# Designing an antibody Fv against SdhE

The target is the FAD assembly factor SdhE from Shewanella oneidensis.

Target sequence: MELMNIARVRWACRRGMLELDVLFQPFVDNVYQDLSDEDKVLFIRLLECEDPELFAWFMGHEVCPDPELARMVVQVRGRAAP

Starting Fv, numbered sequentially along each chain: VH: QVQLQESGPGLVKPSETLSLTCTVSGFSAKEGMWHWVRQAPGKGLEWLGVIFFSGETVYNTPFTSRLTISVDTSKNQFSLKLSSVTAADTAVYYCARQYSHYLDHWGQGTLVTVSS VL: EIVLTQSPDFQSVTPKEKVTITCRASQSVRSSLHWYQQKPDQSPKLLIKHISKLASGIPSRFSGSGSGTDFTLTINSLEAEDAATYYCQQNYDPPLTFGQGTKLEIK

This is the structural model for those sequences.
């Protein structure tokens, strides 16, 4: 998968749900550029998921069934939390 | 039951500032991402801009020098100011809420006519 | 800026017919392509989100398909109330852009 530039990734993080925005914005601003190319691809794949699914995963209501995306959920939650 | 309602003058003189307010019900204006979209009579939809949770704004290129979008959390409203208007700014103006990457709630629209 | 081009601009159709409207993007919008319905003198209404997912309350005769740059809105067995203008919209890259619209009228 070809990598998006960071400005495009940052735009994809703006989704109209505050609960997700407060997690994604710090992650893209402070962590994303230091990720491996493989993990950057995983983050981009995560951003393509539906907001209700993302919300359920990040709030701990459900576990993401994809092991790679589940690992990325943990990384975003642990590094973006206040 | 999120509801959006535009209000403001329906007639604005050329060179003056068009000022509109969108009143938000059933949702907190400080927690939303708010858009303005317009539609000239008989024409398609044209995106004007958005304001984010942070107060940061992004405007469509033709409007960057004339457009201001802001939020008044105490009144649960957001607003649009478009300066130096001409007849080309005659349109129905819509406010809208973003959810995910689409606009899930729209106001009823308000016609603004720019005429002497 | 990503340009969305719809086809046709206008179509006069008979009830019960299948209607297909296309939207082509000037570059990939991945899954960030949505459809709106605008009836005369009304505001736009979300119809289909993320290419193919029906918005709440939208009848199953509407469907969406496509990927990347080429997208299709289909109305199976058109009803008189479907007379409206339909817009595709992308939010993959700012500015948000809409197609020019496709107006459907009932014969």
């Amino acid at each position: 998968m070809e990598l998006m530039n960071i400005a495009r990734v940052r735009w994809a993080c703006r989704r109209g749900m505050l609960e997700l925005d407060v997690l994604f914005q710090p992650f893209v601003d402070n962590v994303y550029q230091d990720l491996s190319d493989e993990d950057k691809v995983l983050f981009i794949r995560l951003l393509e998921c539906e907001d209700p699914e993302l919300f359920a995963w990040f709030m701990g209501h459900e576990v993401c069934p994809d092991p790679e995306l589940a690992r990325m959920v943990v990384q975003v939650r642990g590094r973006a939390a206040p | 039951q999120v509801q959006l309602q535009e209000s403001g003058p329906g007639l604005v003189k050329p060179s003056e500032t068009l000022s509109l307010t969108c009143t938000v019900s059933g949702f907190s204006a400080k927690e939303g991402m708010w858009h303005w979209v317009r539609q000239a009579p008989g024409k398609g939809l044209e995106w004007l801009g958005v304001i984010f949770f942070s107060g940061e704004t992004v405007y469509n290129t033709p409007f960057t020098s004339r457009l201001t979008i802001s939020v008044d959390t105490s009144k649960n409203q957001f607003s649009l100011k478009l300066s130096s208007v001409t007849a080309a700014d005659t349109a129905v103006y819509y406010c809208a809420r973003q959810y995910s990457h689409y606009l899930d709630h729209w106001g009823q629209g308000t016609l603004v006519t720019v005429s002497s | 800026e990503i340009v969305l081009t719809q086809s046709p601009d206008f179509q006069s159709v008979t009830p019960k017919e299948k209607v297909t409207i296309t939207c082509r993007a000037s570059q990939s919008v991945r899954s960030s392509l949505h459809w709106y319905q605008q009836k005369p003198d009304q505001s736009p209404k979300l119809l289909i989100k993320h290419i193919s997912k029906l918005a709440s309350g939208i009848p199953s005769r509407f469907s969406g398909s496509g990927s990347g740059t080429d997208f299709t809105l289909t109305i199976n067995s058109l009803e008189a109330e479907d007379a409206a203008t339909y817009y595709c919209q992308q939010n993959y890259d700012p500015p948000l852009t809409f197609g020019q619209g496709t107006k459907l009228e009932i014969k």

None of these binders has been made or tested; all structures and binding effects are predictions.

## Light R30S/P94L

Put simply, light R30S/P94L is predicted to make the starting design stick less tightly. Serine gives up the arginine's salt bridge to target E48 and its contact with target M4, while leucine meets target W11 as proline does. The lost charge pair is a plausible cause, though removing proline may also loosen CDR-L3.

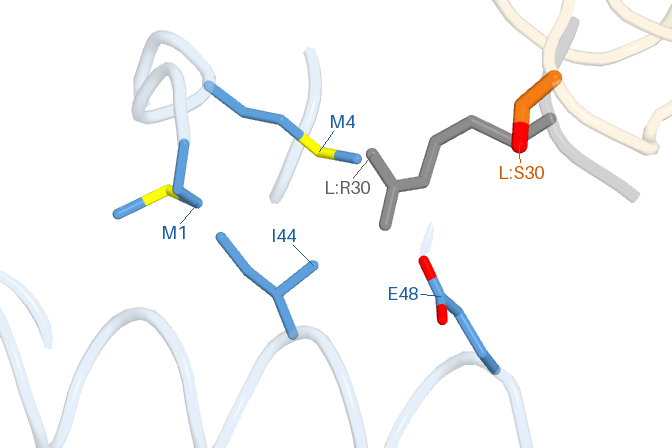
Light R30S near target M4 and E48, with the old side chain gray, the new one orange and target residues blue. Here and below, any dashes link polar atoms that lie close in one sampled model; a bond that most other predictions lack is treated as absent in the text.

## Heavy F52L, light D93E

Per the model, heavy F52L with light D93E probably leaves recognition intact. The smaller leucine in CDR-H2 keeps target R14 but loses target W11, and glutamate only grazes target R8. Ties are not carried forward, so the start remains the best design so far.

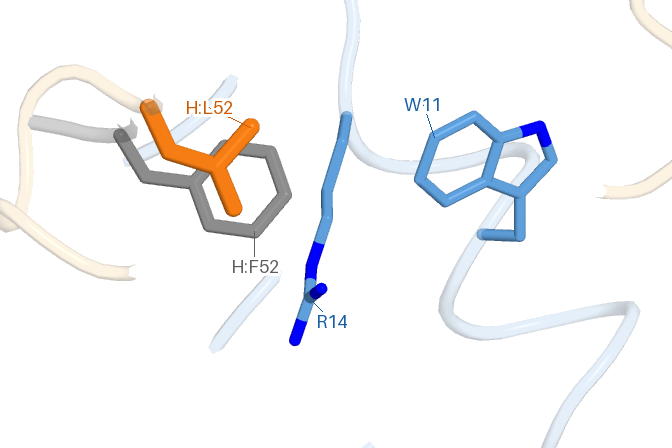
Heavy F52L beside target W11 and R14.

## Heavy F53V/S100Y

Computationally, heavy F53V/S100Y binds less favorably than the start. Valine gives up most of the ring's contact with target G16, M17, L18 and D21. Tyrosine in CDR-H3 keeps the backbone hydrogen bond to target R15 and reaches target D51 and P52, but neighboring heavy H101 loses its bond to target A12.

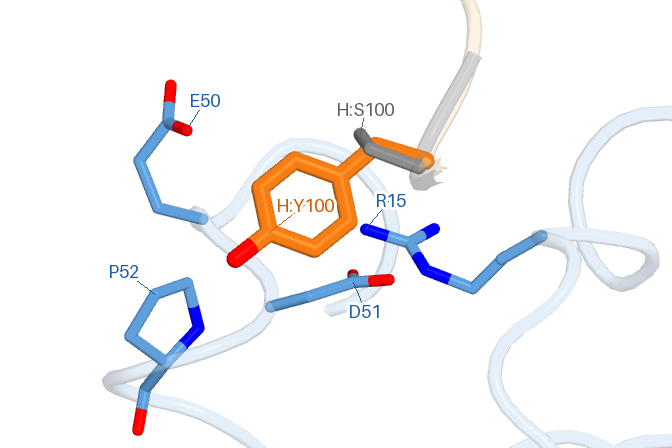
Heavy S100Y among target R15, E50, D51 and P52.

## Heavy S100Y, light D93W

Heavy S100Y with light D93W is expected to loosen the starting design's hold. Both rings add contacts, tyrosine with target M17 and D51, tryptophan with target A7 and W11. Yet heavy H101 again loses its bond to target A12, suggesting that the added bulk disturbs an existing fit.

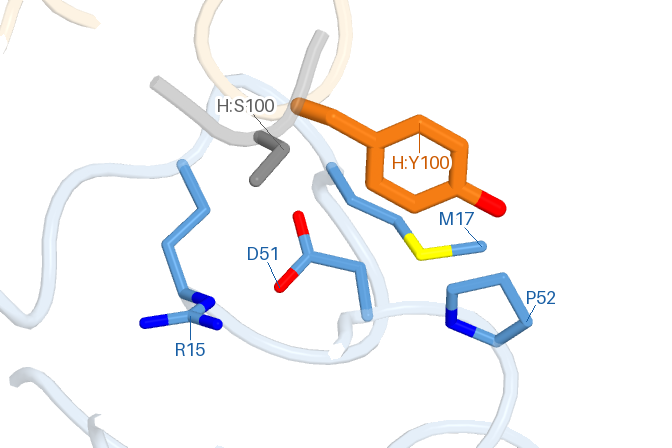
Heavy S100Y near target R15, M17 and D51.

## Heavy S100T, light P94Y

Per the model, heavy S100T with light P94Y probably impairs recognition severely. In the start, the serine bonds to the backbone of target R15 and the proline rests against target W11. The mutant cannot be placed reliably on the target, so contacts cannot explain the loss.

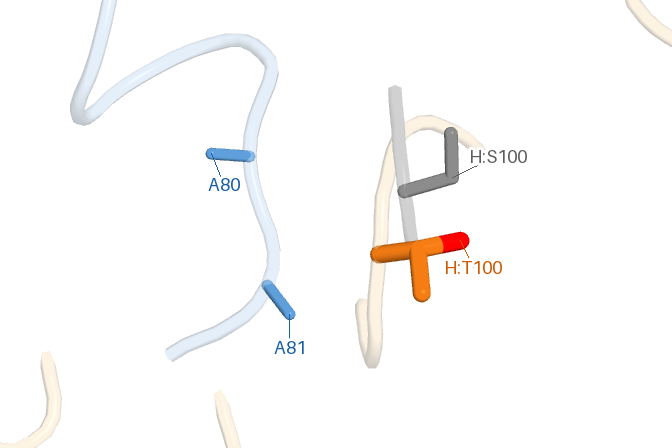
Heavy S100T, with the old binder laid onto the new pose, near target A80 and A81.

## Heavy M33D/S100D

Computationally, heavy M33D/S100D binds comparably to the start. Heavy D33 trades methionine's contact with target R14 and R15 for a hydrogen bond to target G16, and heavy D100 adds a salt bridge to target R15. Repulsion may cancel these gains, since the aspartates lie near target D21, E50 and D51.

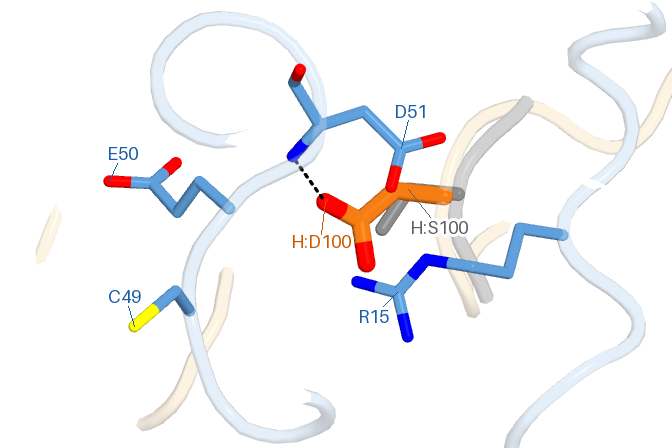
Heavy S100D among target R15, E50 and D51.

## Heavy E31F, light N91M

Put simply, heavy E31F with light N91M makes predicted binding far weaker than at the start. Phenylalanine makes fuller contact with target L18. Methionine lies against target W11 without asparagine's side-chain hydrogen bond, and heavy H101 switches its bond from target A12 to R14. Crowding around the tryptophan is one possible explanation.

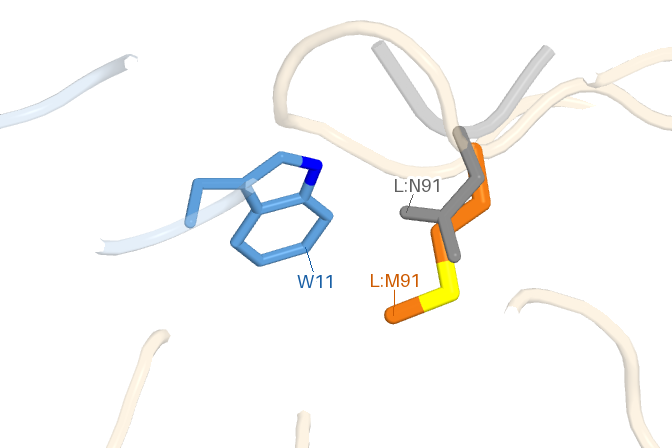
Light N91M beside target W11.

## Heavy F53I, light Y92E

The model suggests that heavy F53I with light Y92E preserves recognition. Isoleucine still covers target G16, M17 and L18, as another hydrophobic side chain might. Glutamate only brushes target M4 and R8, where tyrosine sits snugly; the contacts do not explain why this is tolerated.

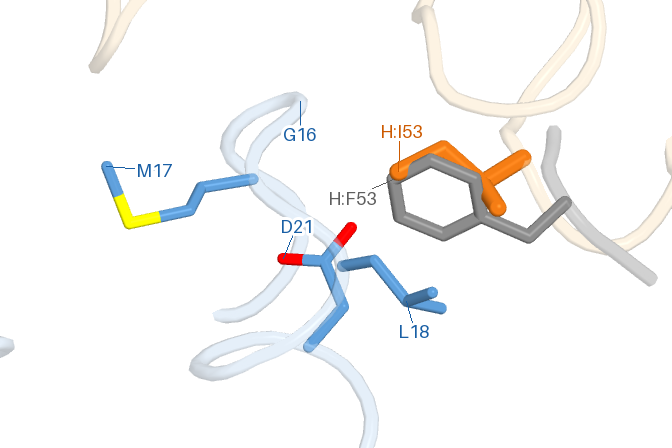
Heavy F53I near target G16, M17, L18 and D21.

## Heavy F52Y, light N91G

Computationally, heavy F52Y with light N91G binds about as well as the start. The ring leaves target W11 and R14 and hydrogen-bonds to target D21. Glycine loses the side-chain bond to target W11 but retains the backbone one, so gains and losses may balance.

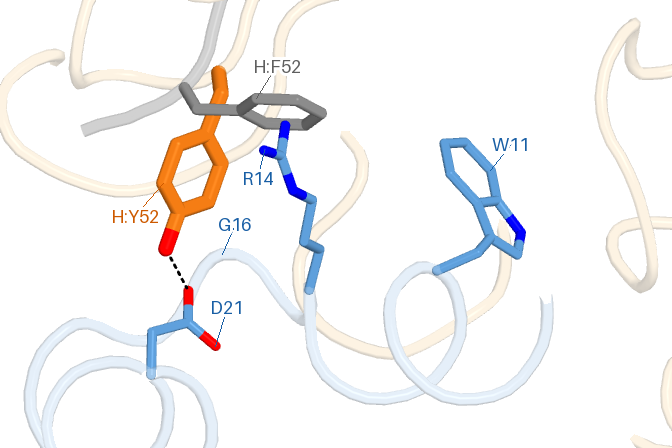
Heavy F52Y among target W11, R14, G16 and D21.

## Heavy Y99I/D104A

With heavy Y99I/D104A, the binder is predicted to stick just as before. Isoleucine loses tyrosine's contacts with target M17 and D51, but heavy S100 now engages that aspartate, perhaps compensating. Heavy position 104 makes no lasting target contact in either form.

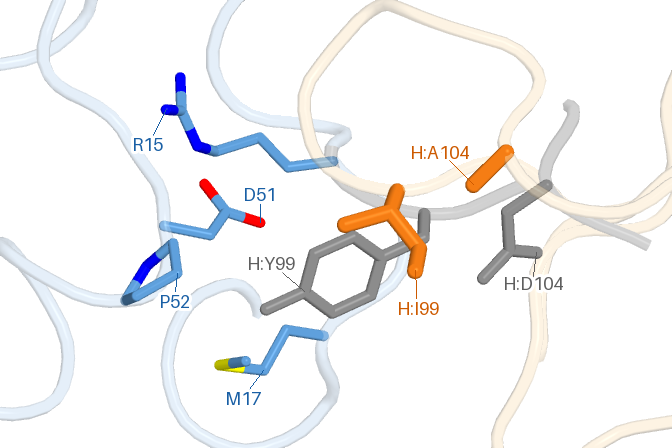
Heavy Y99I/D104A with target R15, M17, D51 and P52.

## Heavy V50I, light K53N

Per the model, heavy V50I with light K53N probably leaves recognition unchanged. Isoleucine, like valine, only skims target W11. Asparagine replaces the salt bridge to target E50 with a hydrogen bond, so a neutral polar partner may suffice there.

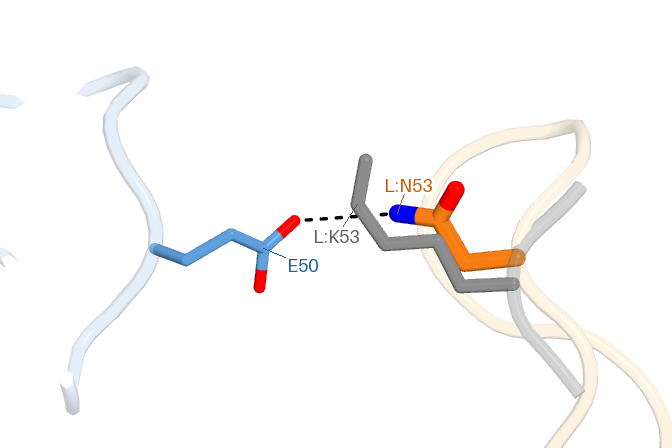
Light K53N beside target E50.

## Heavy F52D/F53S

Computationally, heavy F52D/F53S binds comparably to the start, which is still the best design so far. Aspartate turns a ring contact with target R14 into a salt bridge, while serine scarcely reaches target L18 and D21. Better charge pairing may be offset by poorer hydrophobic cover.

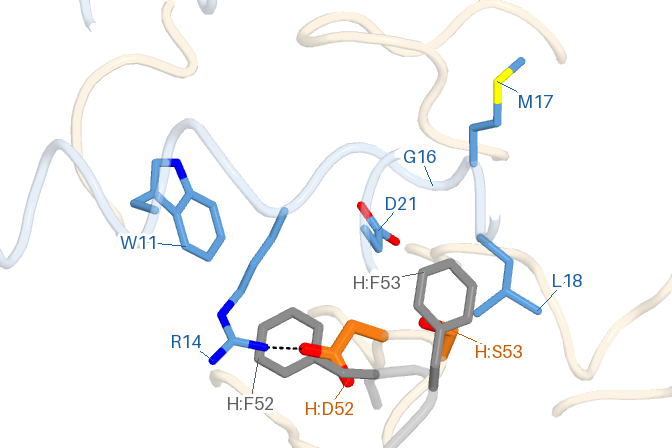
Heavy F52D/F53S near target W11, R14, L18 and D21.

## Heavy F52D/Y99Q

Put simply, heavy F52D/Y99Q is predicted to tighten binding, and this mutant becomes the best design so far. Heavy D52 again pairs with target R14, but now heavy F53 remains and reaches target V22. Glutamine keeps tyrosine's contact with target D51 while losing target M17, and the heavy S100 backbone bonds to target D51. Either substitution, or both, may supply the gain.

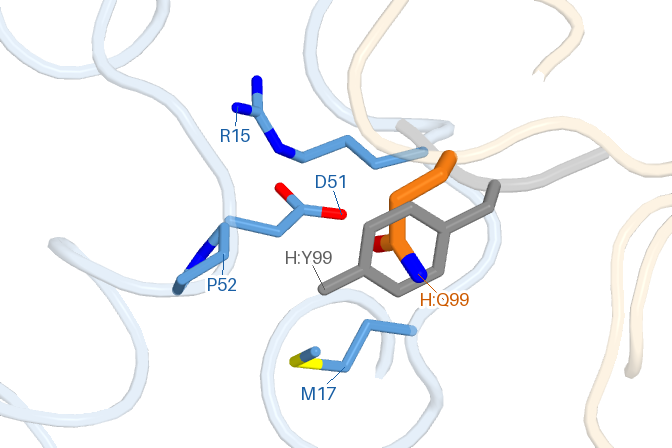
Heavy Y99Q near target R15, M17 and D51.

## Heavy E31T, light D93Q

Per the model, adding heavy E31T and light D93Q probably leaves recognition intact, and neither is kept. Threonine withdraws from target L18, and glutamine loses the salt bridge that light D93 now makes with target R8. New contacts elsewhere, including heavy Y102 with target E50, may compensate.

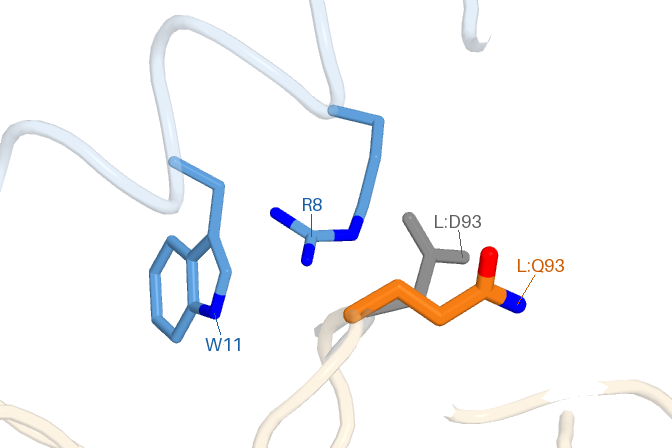
Light D93Q beside target R8 and W11.

## Heavy S28L, light N91G

Computationally, heavy S28L with light N91G binds more favorably than the best design so far, and both are carried forward. Glycine keeps only the backbone bond to target W11, while heavy H101 settles against that tryptophan and bonds to its backbone. Removing asparagine may make room for the histidine.

Heavy position 28 has no persistent target contact before or after. Still, light N91G only ties when paired with heavy F52Y, so the glycine cannot take sole credit.

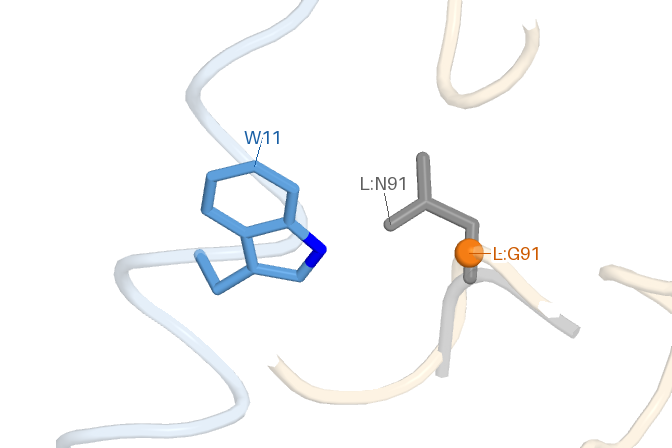
Light N91G beside target W11.

## Heavy E31F, light D93E

Heavy E31F with light D93E is expected to weaken binding, and both are dropped. Phenylalanine retains contact with target L18, and glutamate retains the salt bridge to target R8. These similar contacts explain little, though heavy V50 loses touch with target W11 and heavy F53 with target Q25.

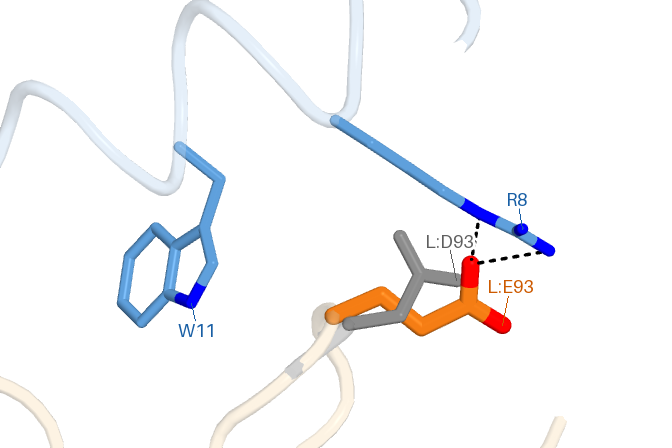
Light D93E beside target R8 and W11.

## Light S31I/L54S

Per the model, light S31I/L54S probably enhances recognition, giving a new best design so far. Isoleucine in CDR-L1 rests against target E48, which serine does not engage, plausibly covering the glutamate's nonpolar stem. Light position 54 stays off the target, but nearby light H50 gains a hydrogen bond to target E50 as light K53 loses its salt bridge. An indirect contribution through CDR-L2 is therefore possible.

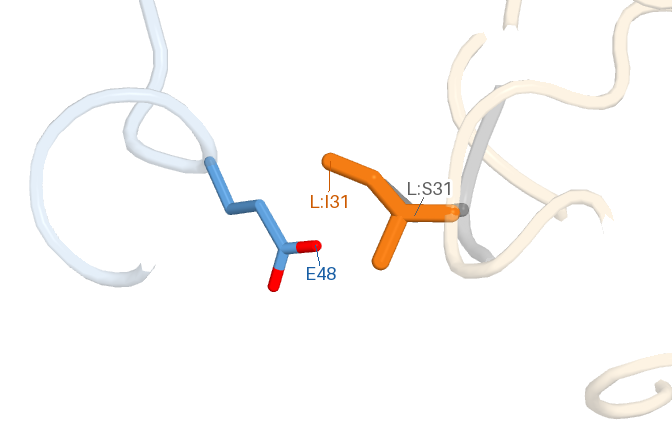
Light S31I beside target E48.

## Light G91W/P94S

Computationally, light G91W/P94S binds far less favorably than the best design so far. Both new side chains touch target W11, but heavy M33 and V50 lose contact with it. As with methionine, bulk at light position 91 may distort this pocket, and losing the rigid proline could add to the cost.

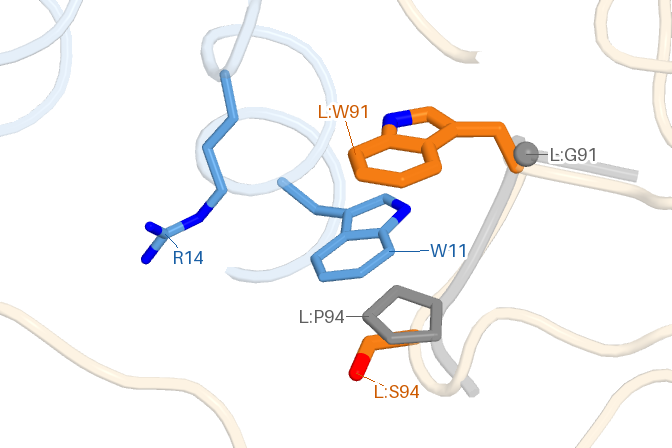
Light G91W/P94S near target W11 and R14.

## Heavy E31D/H101N

Put simply, heavy E31D/H101N is predicted to weaken the hold, and it is not kept. Aspartate preserves contact with target L18. Asparagine, however, loses the histidine's hydrogen bonds to the backbone of target W11, A12 and R14, along with its ring contacts, making it the likelier cause.

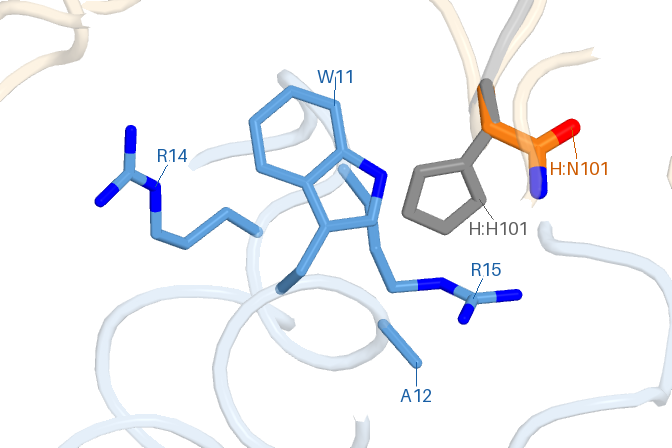
Heavy H101N among target W11, A12, R14 and R15.

## The final design

The overall best carries heavy S28L/F52D/Y99Q and light S31I/L54S/N91G. It is predicted to bind far better than the start, with a confidently modelled interface.

Final Fv: VH: QVQLQESGPGLVKPSETLSLTCTVSGFLAKEGMWHWVRQAPGKGLEWLGVIDFSGETVYNTPFTSRLTISVDTSKNQFSLKLSSVTAADTAVYYCARQQSHYLDHWGQGTLVTVSS VL: EIVLTQSPDFQSVTPKEKVTITCRASQSVRISLHWYQQKPDQSPKLLIKHISKSASGIPSRFSGSGSGTDFTLTINSLEAEDAATYYCQQGYDPPLTFGQGTKLEIK

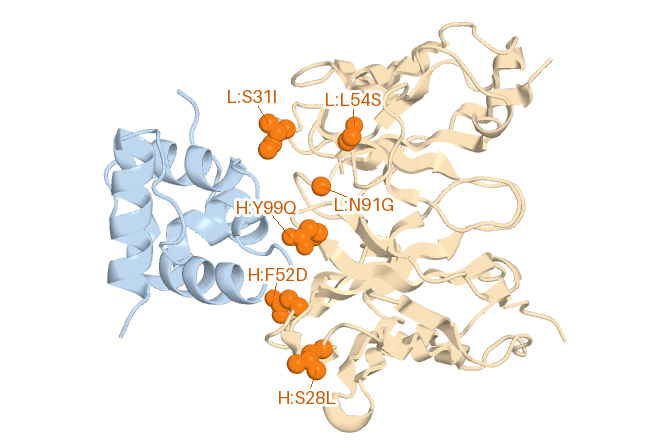
The final complex, with the target pale blue, the binder pale orange and side chains that differ from the start as orange spheres.

## What SdhE wants from a binder

Because substitutions come in pairs, preferences at single positions are inferences. The predictions favor an interface centered on target W11, R14 and R15. Heavy M33, V50 and H101 and light P94 surround the tryptophan, with a small residue, glycine, at light 91. Acidic heavy D52 and E56 pair with target R14, while heavy Q98, S100 and H101 hydrogen-bond to the target backbone.

Around this center, the predictions favor a sizable hydrophobic residue at heavy 53 for target L18, arginine and isoleucine at light 30 and 31 for target E48, and polar partners such as light H50 and heavy Q99 for target E50 and D51.

They argue against bulk at light 91, replacing light P94 or heavy H101, tyrosine at heavy 100 and phenylalanine at heavy 31. Larger side chains often add contacts here without improving predicted binding, so preserving the fit around target W11 appears to matter more.